# Tuning a nanobody against a Thermocrinis SCP2 domain

The nanobody covers a mostly helical surface of an SCP2 domain-containing protein from Thermocrinis. Leucine, isoleucine and alanine side chains form a hydrophobic patch there, bordered by charged residues and a short loop.

Target sequence: MLKATSEDIKIELRALAHKLEEGHREKLTKISPPILVAIELPHSFEKVLFLVGEGKIKEVHQEDISDSKIYLGYREFKRLLEKPQRILQYIASGRVRIKGDLRRVLSSLEVLSE

Starting nanobody: QVQLQESGGGLVQAGGSLRLSCVASGRISSRYLMVWFRQAPGKERKFVAAIYRGRTDYAESVKGRFTISRDNAKNTVHLQMNSLKPEDTAVYYCHSISNNPEDDYWGKGTQVTVSS

Co-folded model of the target and the binder:
Amino acid sequence: MLKATSEDIKIELRALAHKLEEGHREKLTKISPPILVAIELPHSFEKVLFLVGEGKIKEVHQEDISDSKIYLGYREFKRLLEKPQRILQYIASGRVRIKGDLRRVLSSLEVLSE
Amino acid sequence: QVQLQESGGGLVQAGGSLRLSCVASGRISSRYLMVWFRQAPGKERKFVAAIYRGRTDYAESVKGRFTISRDNAKNTVHLQMNSLKPEDTAVYYCHSISNNPEDDYWGKGTQVTVSS
């Protein structure tokens, strides 16, 4: 079985972002200001950054665009898509790192789980 | 400044039950992510359960046997532990997580010992 390359993962994440945006547009309008989601790629120092909120999931290239940020690896991201309830455990164990306003980040995630 | 105090530990036979409590000296349990961890001798500290507002999560090893709950009026978090097994033997720690790292607190722990 071939391992996914960094480029394969980026393509997948962009496709997922489009799908999630279309499927959750109304919920995304309730997230304001937007939060930054930084997904760290395996086997490299690269990240893919998404600004999530105000009706959109938009790829960005600067981390300082939002005061509220979530950092997680690609593997953790995929596991959270399958089992979103794991977010609390991952935050508690440091597998998901939050910078900025924890309450705002957790409240935004709660909106998406409605 | 907030202090966390655990209680309710002790010695219990396998199959038995215990209820742990974590009382906070300030008003934090409703606004914070509250977590139970446990640490067996010579092992790393491990996640047990977490609660934030109405959401909970559990380690797979305790799911279905343990229940985390919150009493906001008493600023207390509980861990109801049923069907206890010898591998649940550990010091159990209460931990709070907020958006201010200086407000992250740990309790001193309470010993739970499950005999076979």

Numbering runs sequentially along each chain, rather than following an antibody scheme. All structures and binding outcomes here are computed, with nothing measured. Each candidate is compared with the parent sequence, meaning the best design so far, and mutations always refer to the binder.

## 1. I97→T/N99→V

In CDR3, I97 rests against target A92, while N99 hydrogen-bonds to target D101 and touches L102. Introducing I97→T/N99→V sharply lowers predicted affinity, and no reliable pose emerges. Threonine is less hydrophobic than isoleucine and valine lacks asparagine's amide, so either mutation could be responsible.

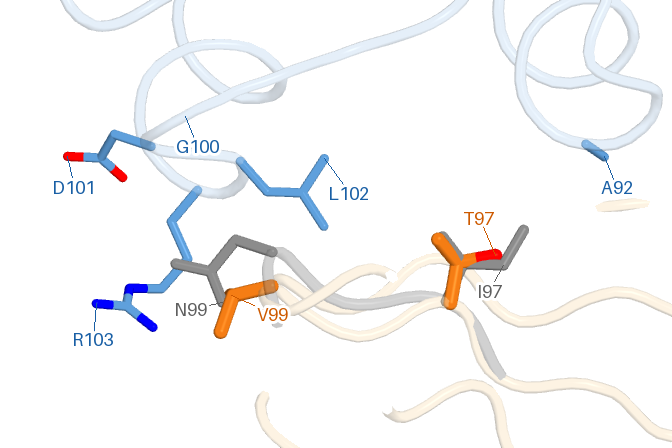
N99→V and I97→T near target A92 and G100 to R103, with old side chains gray, new ones orange and target residues blue. These views use one predicted model apiece and draw its polar contacts as dashes; some don't hold up in repeat predictions, and the text doesn't count them.

## 2. D57→Y

CDR2's D57 touches target Q85 and forms a salt bridge with R86. The short version for D57→Y: much worse predicted binding. The model cannot place this binder confidently, so the cause is uncertain, but the bulky ring may fit poorly here.

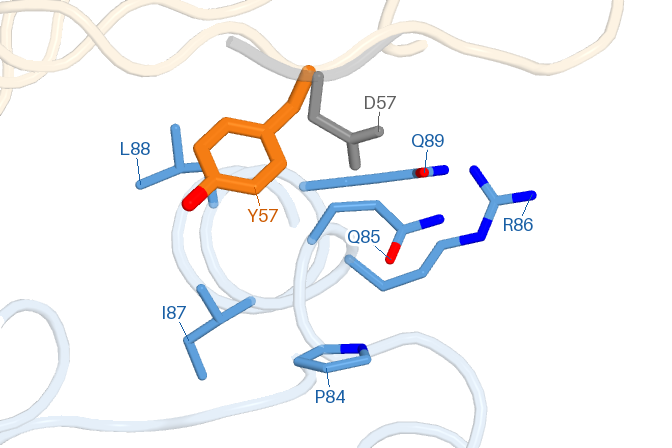
D57→Y laid onto the parent's pose, beside target P84 to Q89.

## 3. N99→S

This candidate changes only N99, the hydrogen-bond partner of target D101. When you put N99→S into the binder, predicted affinity falls and the pose becomes uncertain. Serine is polar too, but may be too short to replace the amide.

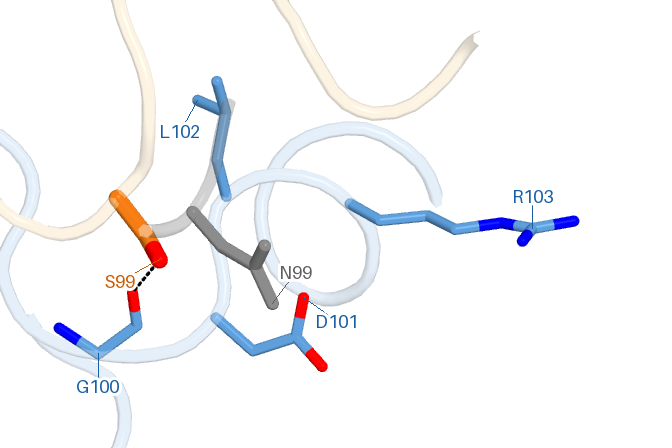
N99→S beside target G100, D101, L102 and R103.

## 4. R55→W

R55 in CDR2 only grazes target I87, L88, L106, L109 and E110. Introducing R55→W greatly raises predicted affinity, and this candidate becomes the parent sequence.

Tryptophan packs against target P84, Q85, I87, L109, E110 and S113. Its broad, rigid ring probably fills space between the helices that flexible arginine leaves open. The gain comes even though binder E60 loses its salt bridge to target R86, binder N99 stops packing on target L102, and binder K63 approaches the like-charged target K83.

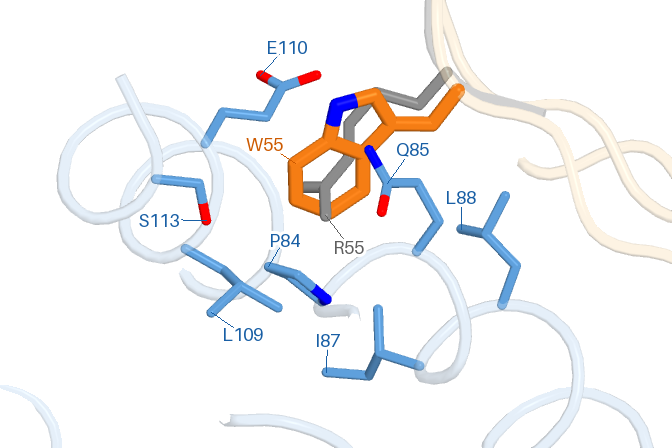
R55→W among target P84, Q85, I87, L88, L109, E110 and S113.

## 5. N99→Y

N99 now hydrogen-bonds to target D101 and the backbone of L102 and R103, while also packing against D101 and R103. The short version for N99→Y: likely worse binding. Tyrosine keeps only the packing on D101, suggesting that a ring cannot substitute for well-placed hydrogen bonds.

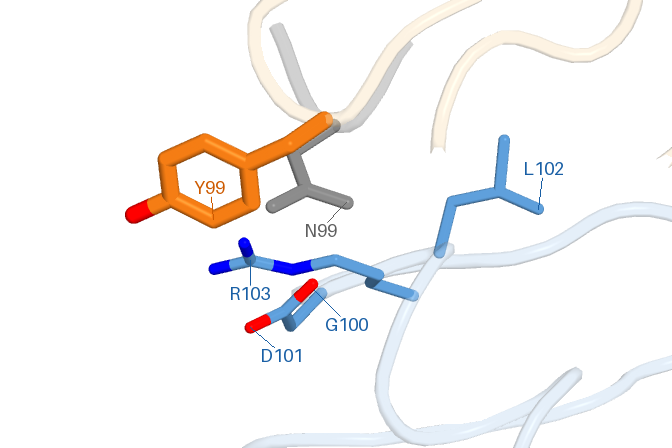
N99→Y beside target G100 to R103.

## 6. R31→W

CDR1's R31 makes glancing contact with target R103. When you put R31→W into the binder, predicted affinity rises, so the mutation joins the parent sequence. Tryptophan packs on R103. The likely benefit is replacing a positive charge near another positive charge with an aromatic face that suits arginine.

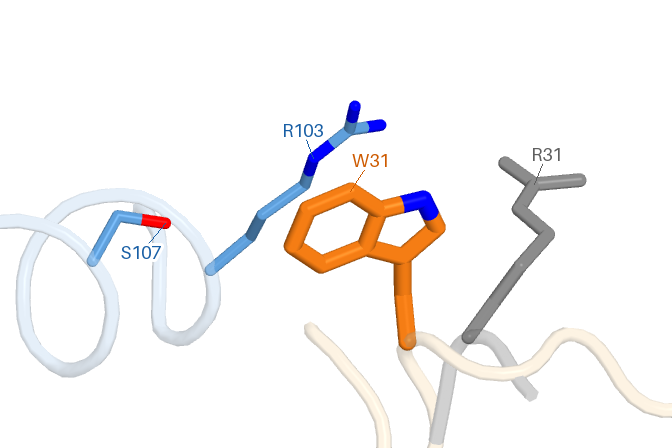
R31→W near target R103 and S107.

## 7. W31→S/N99→R

W31 lies against target R103, and N99 hydrogen-bonds to the D101 to R103 stretch. Introducing W31→S/N99→R lowers predicted affinity. Serine still contacts R103, but arginine merely brushes G100, L102 and R103. The lost hydrogen bonds are a plausible cause, though the smaller side chain at 31 may contribute.

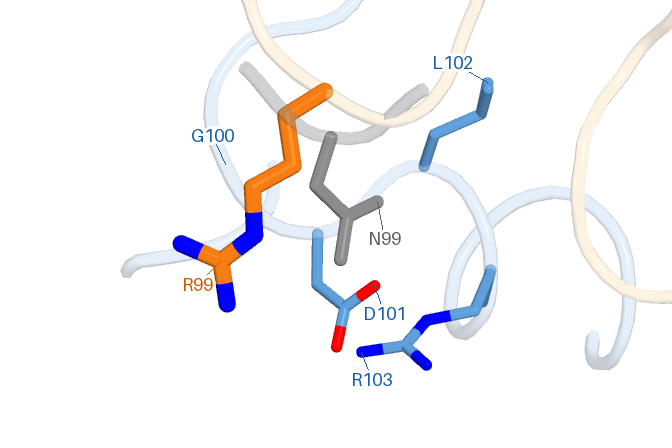
N99→R beside target G100 to R103.

## 8. I51→D/N99→K

CDR2's I51 lightly touches target L88, while N99 holds D101 and the adjoining backbone. The short version for I51→D/N99→K: much worse predicted binding. Aspartate finds no stable target contact, and lysine only skims G100 and L102. Besides the missing hydrogen bonds, a charge at hydrophobic position 51 could disturb the nanobody itself. This candidate cannot separate those effects.

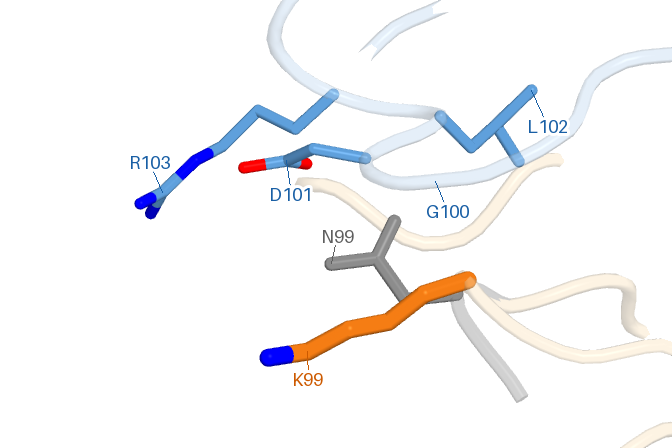
N99→K beside target G100 to R103.

## 9. W55→Y

W55 sits against target P84, Q85, I87, L109, E110 and S113. When you put W55→Y into the binder, predicted affinity falls steeply. Tyrosine packs only on E110, and binder A50 and D57 lose their contacts with target L88 and Q85, respectively. Aromaticity alone seems insufficient: the site appears to need tryptophan's larger surface.

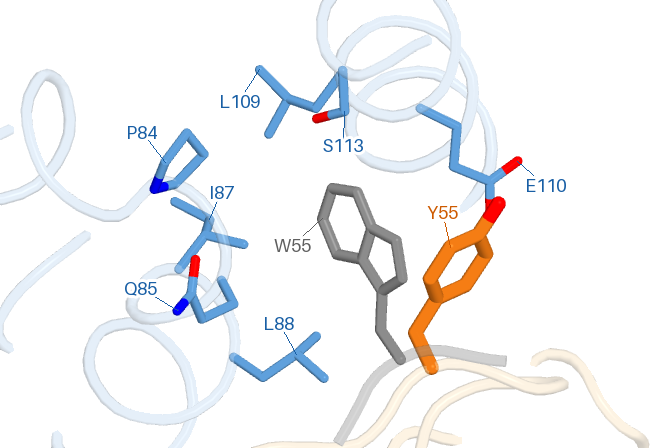
W55→Y among target P84, Q85, I87, L88, L109, E110 and S113.

## 10. S98→G

S98 in CDR3 just reaches target L102. Introducing S98→G leaves predicted affinity about the same, and the parent sequence stays. Glycine makes the same marginal contact, so the serine side chain probably contributes little.

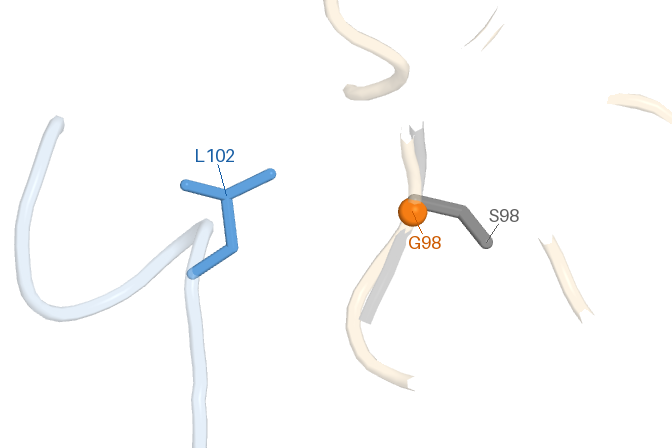
S98→G near target L102.

## 11. D57→I

In the current parent sequence, D57 forms a salt bridge with target K83 and touches Q85. The short version for D57→I: likely no change in binding, so it is not adopted here.

Isoleucine packs against target K83, Q85, R86, L88 and Q89, while binder A50 loses its packing on L88. Broader contact may roughly repay the lost salt bridge. That suggests charge is dispensable here and that tyrosine's problem was shape, although tyrosine was tested in an earlier parent.

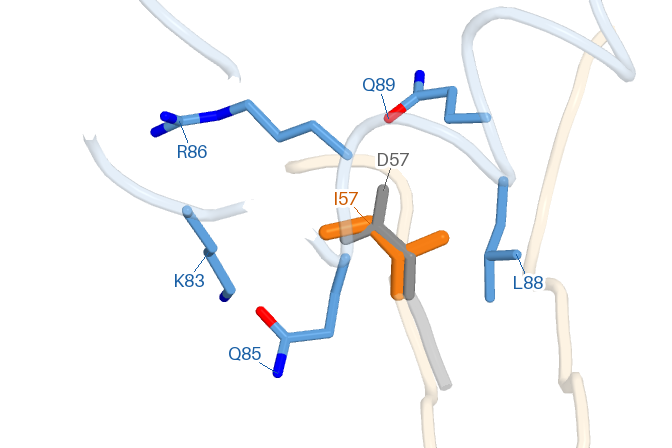
D57→I among target K83, Q85, R86, L88 and Q89.

## 12. Y52→Q

CDR2's Y52 packs against target L88 and L106. When you put Y52→Q into the binder, predicted affinity falls. Glutamine still reaches both leucines, binder W31 gains contact with target S107, and binder D57 gains a salt bridge with target R86. The contacts alone do not explain the drop, but a polar amide probably covers leucines less favorably than a ring.

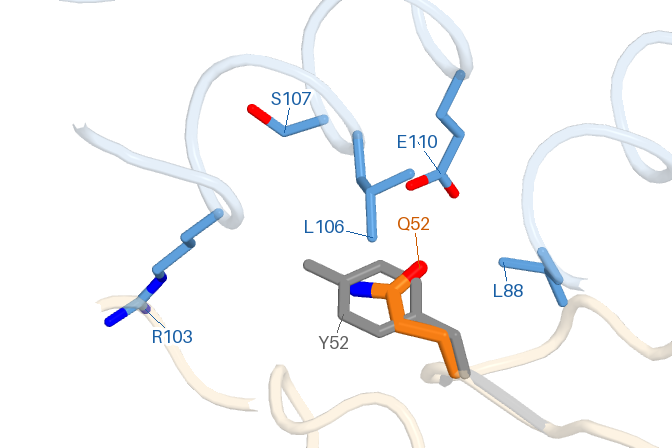
Y52→Q near target L88, R103, L106, S107 and E110.

## 13. Y52→P/T56→S

Y52 covers target L88 and L106, while nearby T56 has slight contact with Q85 and L88. Introducing Y52→P/T56→S sharply lowers predicted affinity and leaves no dependable pose. Proline removes the aromatic ring and may distort CDR2, though a contribution from T56→S cannot be excluded.

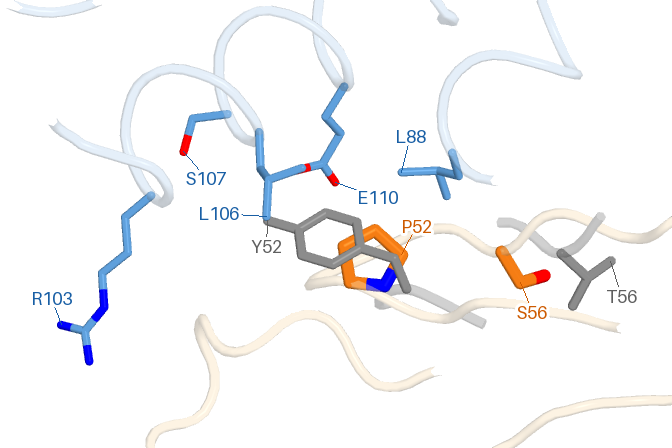
Y52→P and T56→S, with target L88, R103, L106, S107 and E110.

## 14. D57→I/D104→K

D57 pairs with target K83 and touches Q85, whereas CDR3's D104 has no consistent target contact. The short version for D57→I/D104→K: likely better binding. Both mutations enter the parent sequence.

I57 again packs on target K83, Q85, R86, L88 and Q89, and K104 still makes no lasting contact. Binder N99 gains a backbone-to-backbone hydrogen bond with target L102, and binder P101 packs on target I98. Meanwhile, binder A50, I97 and N99 stop packing on target L88, A92 and D101, respectively.

Since D57→I alone is neutral, the gain points to D104→K or the combination, perhaps through a shift in CDR3.

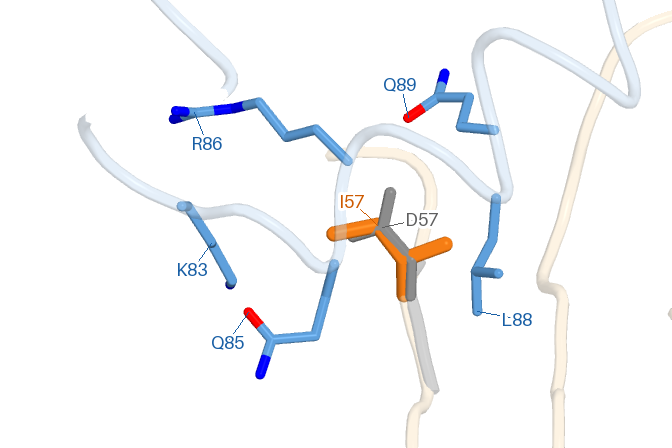
D57→I among target K83, Q85, R86, L88 and Q89.

## 15. N100→Q

Binder N100 in CDR3 faintly contacts target G100. When you put N100→Q into the binder, predicted affinity holds, and the parent sequence is unchanged. Glutamine remains just as peripheral, probably explaining the tolerance. Binder P101 gains contact with target L102 without evident benefit.

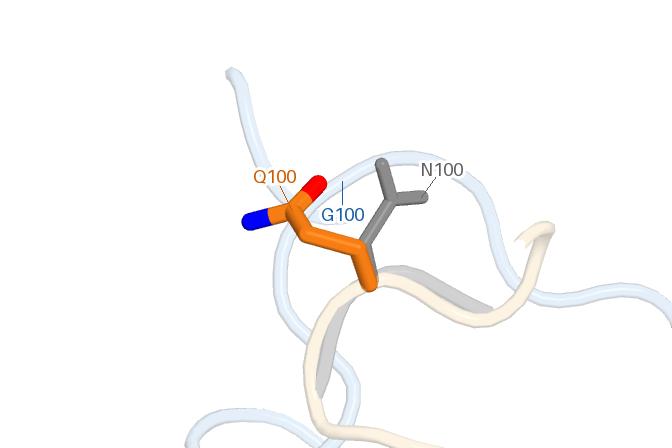
Binder N100→Q near target G100.

## 16. A50→P/Y52→A

A50 sits at the edge of contact with target L88, and Y52 packs on L88 and L106. Introducing A50→P/Y52→A lowers predicted affinity. Both new residues touch L88, but position 52 no longer reaches L106. Binder F47 and I57 also lose contact with target A92 and L88, respectively. Losing the ring would fit the other results at 52, although proline could also strain the backbone.

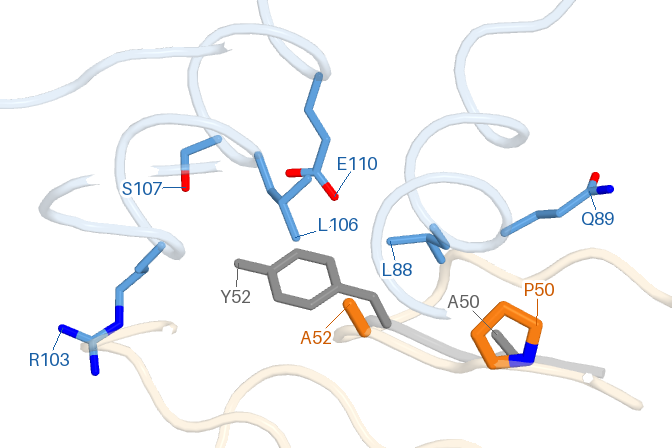
Y52→A and A50→P near target L88, Q89, R103, L106, S107 and E110.

## The final design and what the target wants

Candidate 14 is the best overall, carrying R31→W/R55→W/D57→I/D104→K. It is predicted to bind far better than the starting nanobody, with a confidently modelled interface.

Final sequence: QVQLQESGGGLVQAGGSLRLSCVASGRISSWYLMVWFRQAPGKERKFVAAIYRGWTIYAESVKGRFTISRDNAKNTVHLQMNSLKPEDTAVYYCHSISNNPEDKYWGKGTQVTVSS

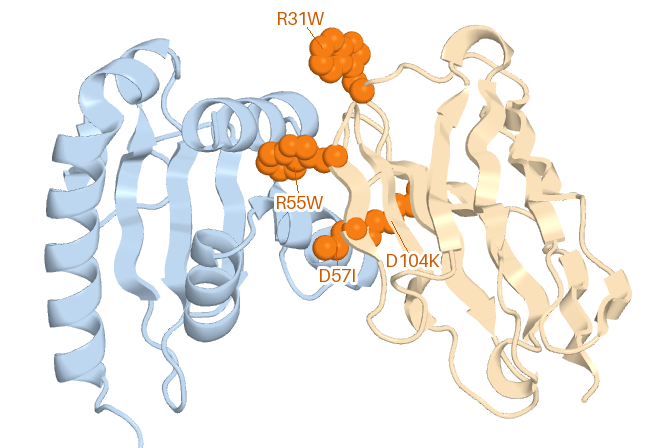
The final complex, with the target pale blue, the binder pale orange and side chains that differ from the start as orange spheres.

The predictions favor hydrophobic coverage of target L88, I91, A92 and L106, supplied by binder L33, V35, F37, F47 and Y52. They particularly favor tryptophan at 55, between the helices carrying target P84 and L109. Around the edge, they favor tryptophan at 31 against target R103 and asparagine at 99 for hydrogen bonds to the D101 to R103 stretch. Binder R53 keeps its salt bridge with target E110, though its importance is untested.

Position 57 accepts aspartate or isoleucine, with isoleucine coming out ahead only alongside K104. Positions 98 and 100 tolerate the modest changes tried. The predictions argue against shrinking W55 to tyrosine, removing the ring at 52, putting tyrosine at 57, or replacing N99, since every candidate that changes it fares worse.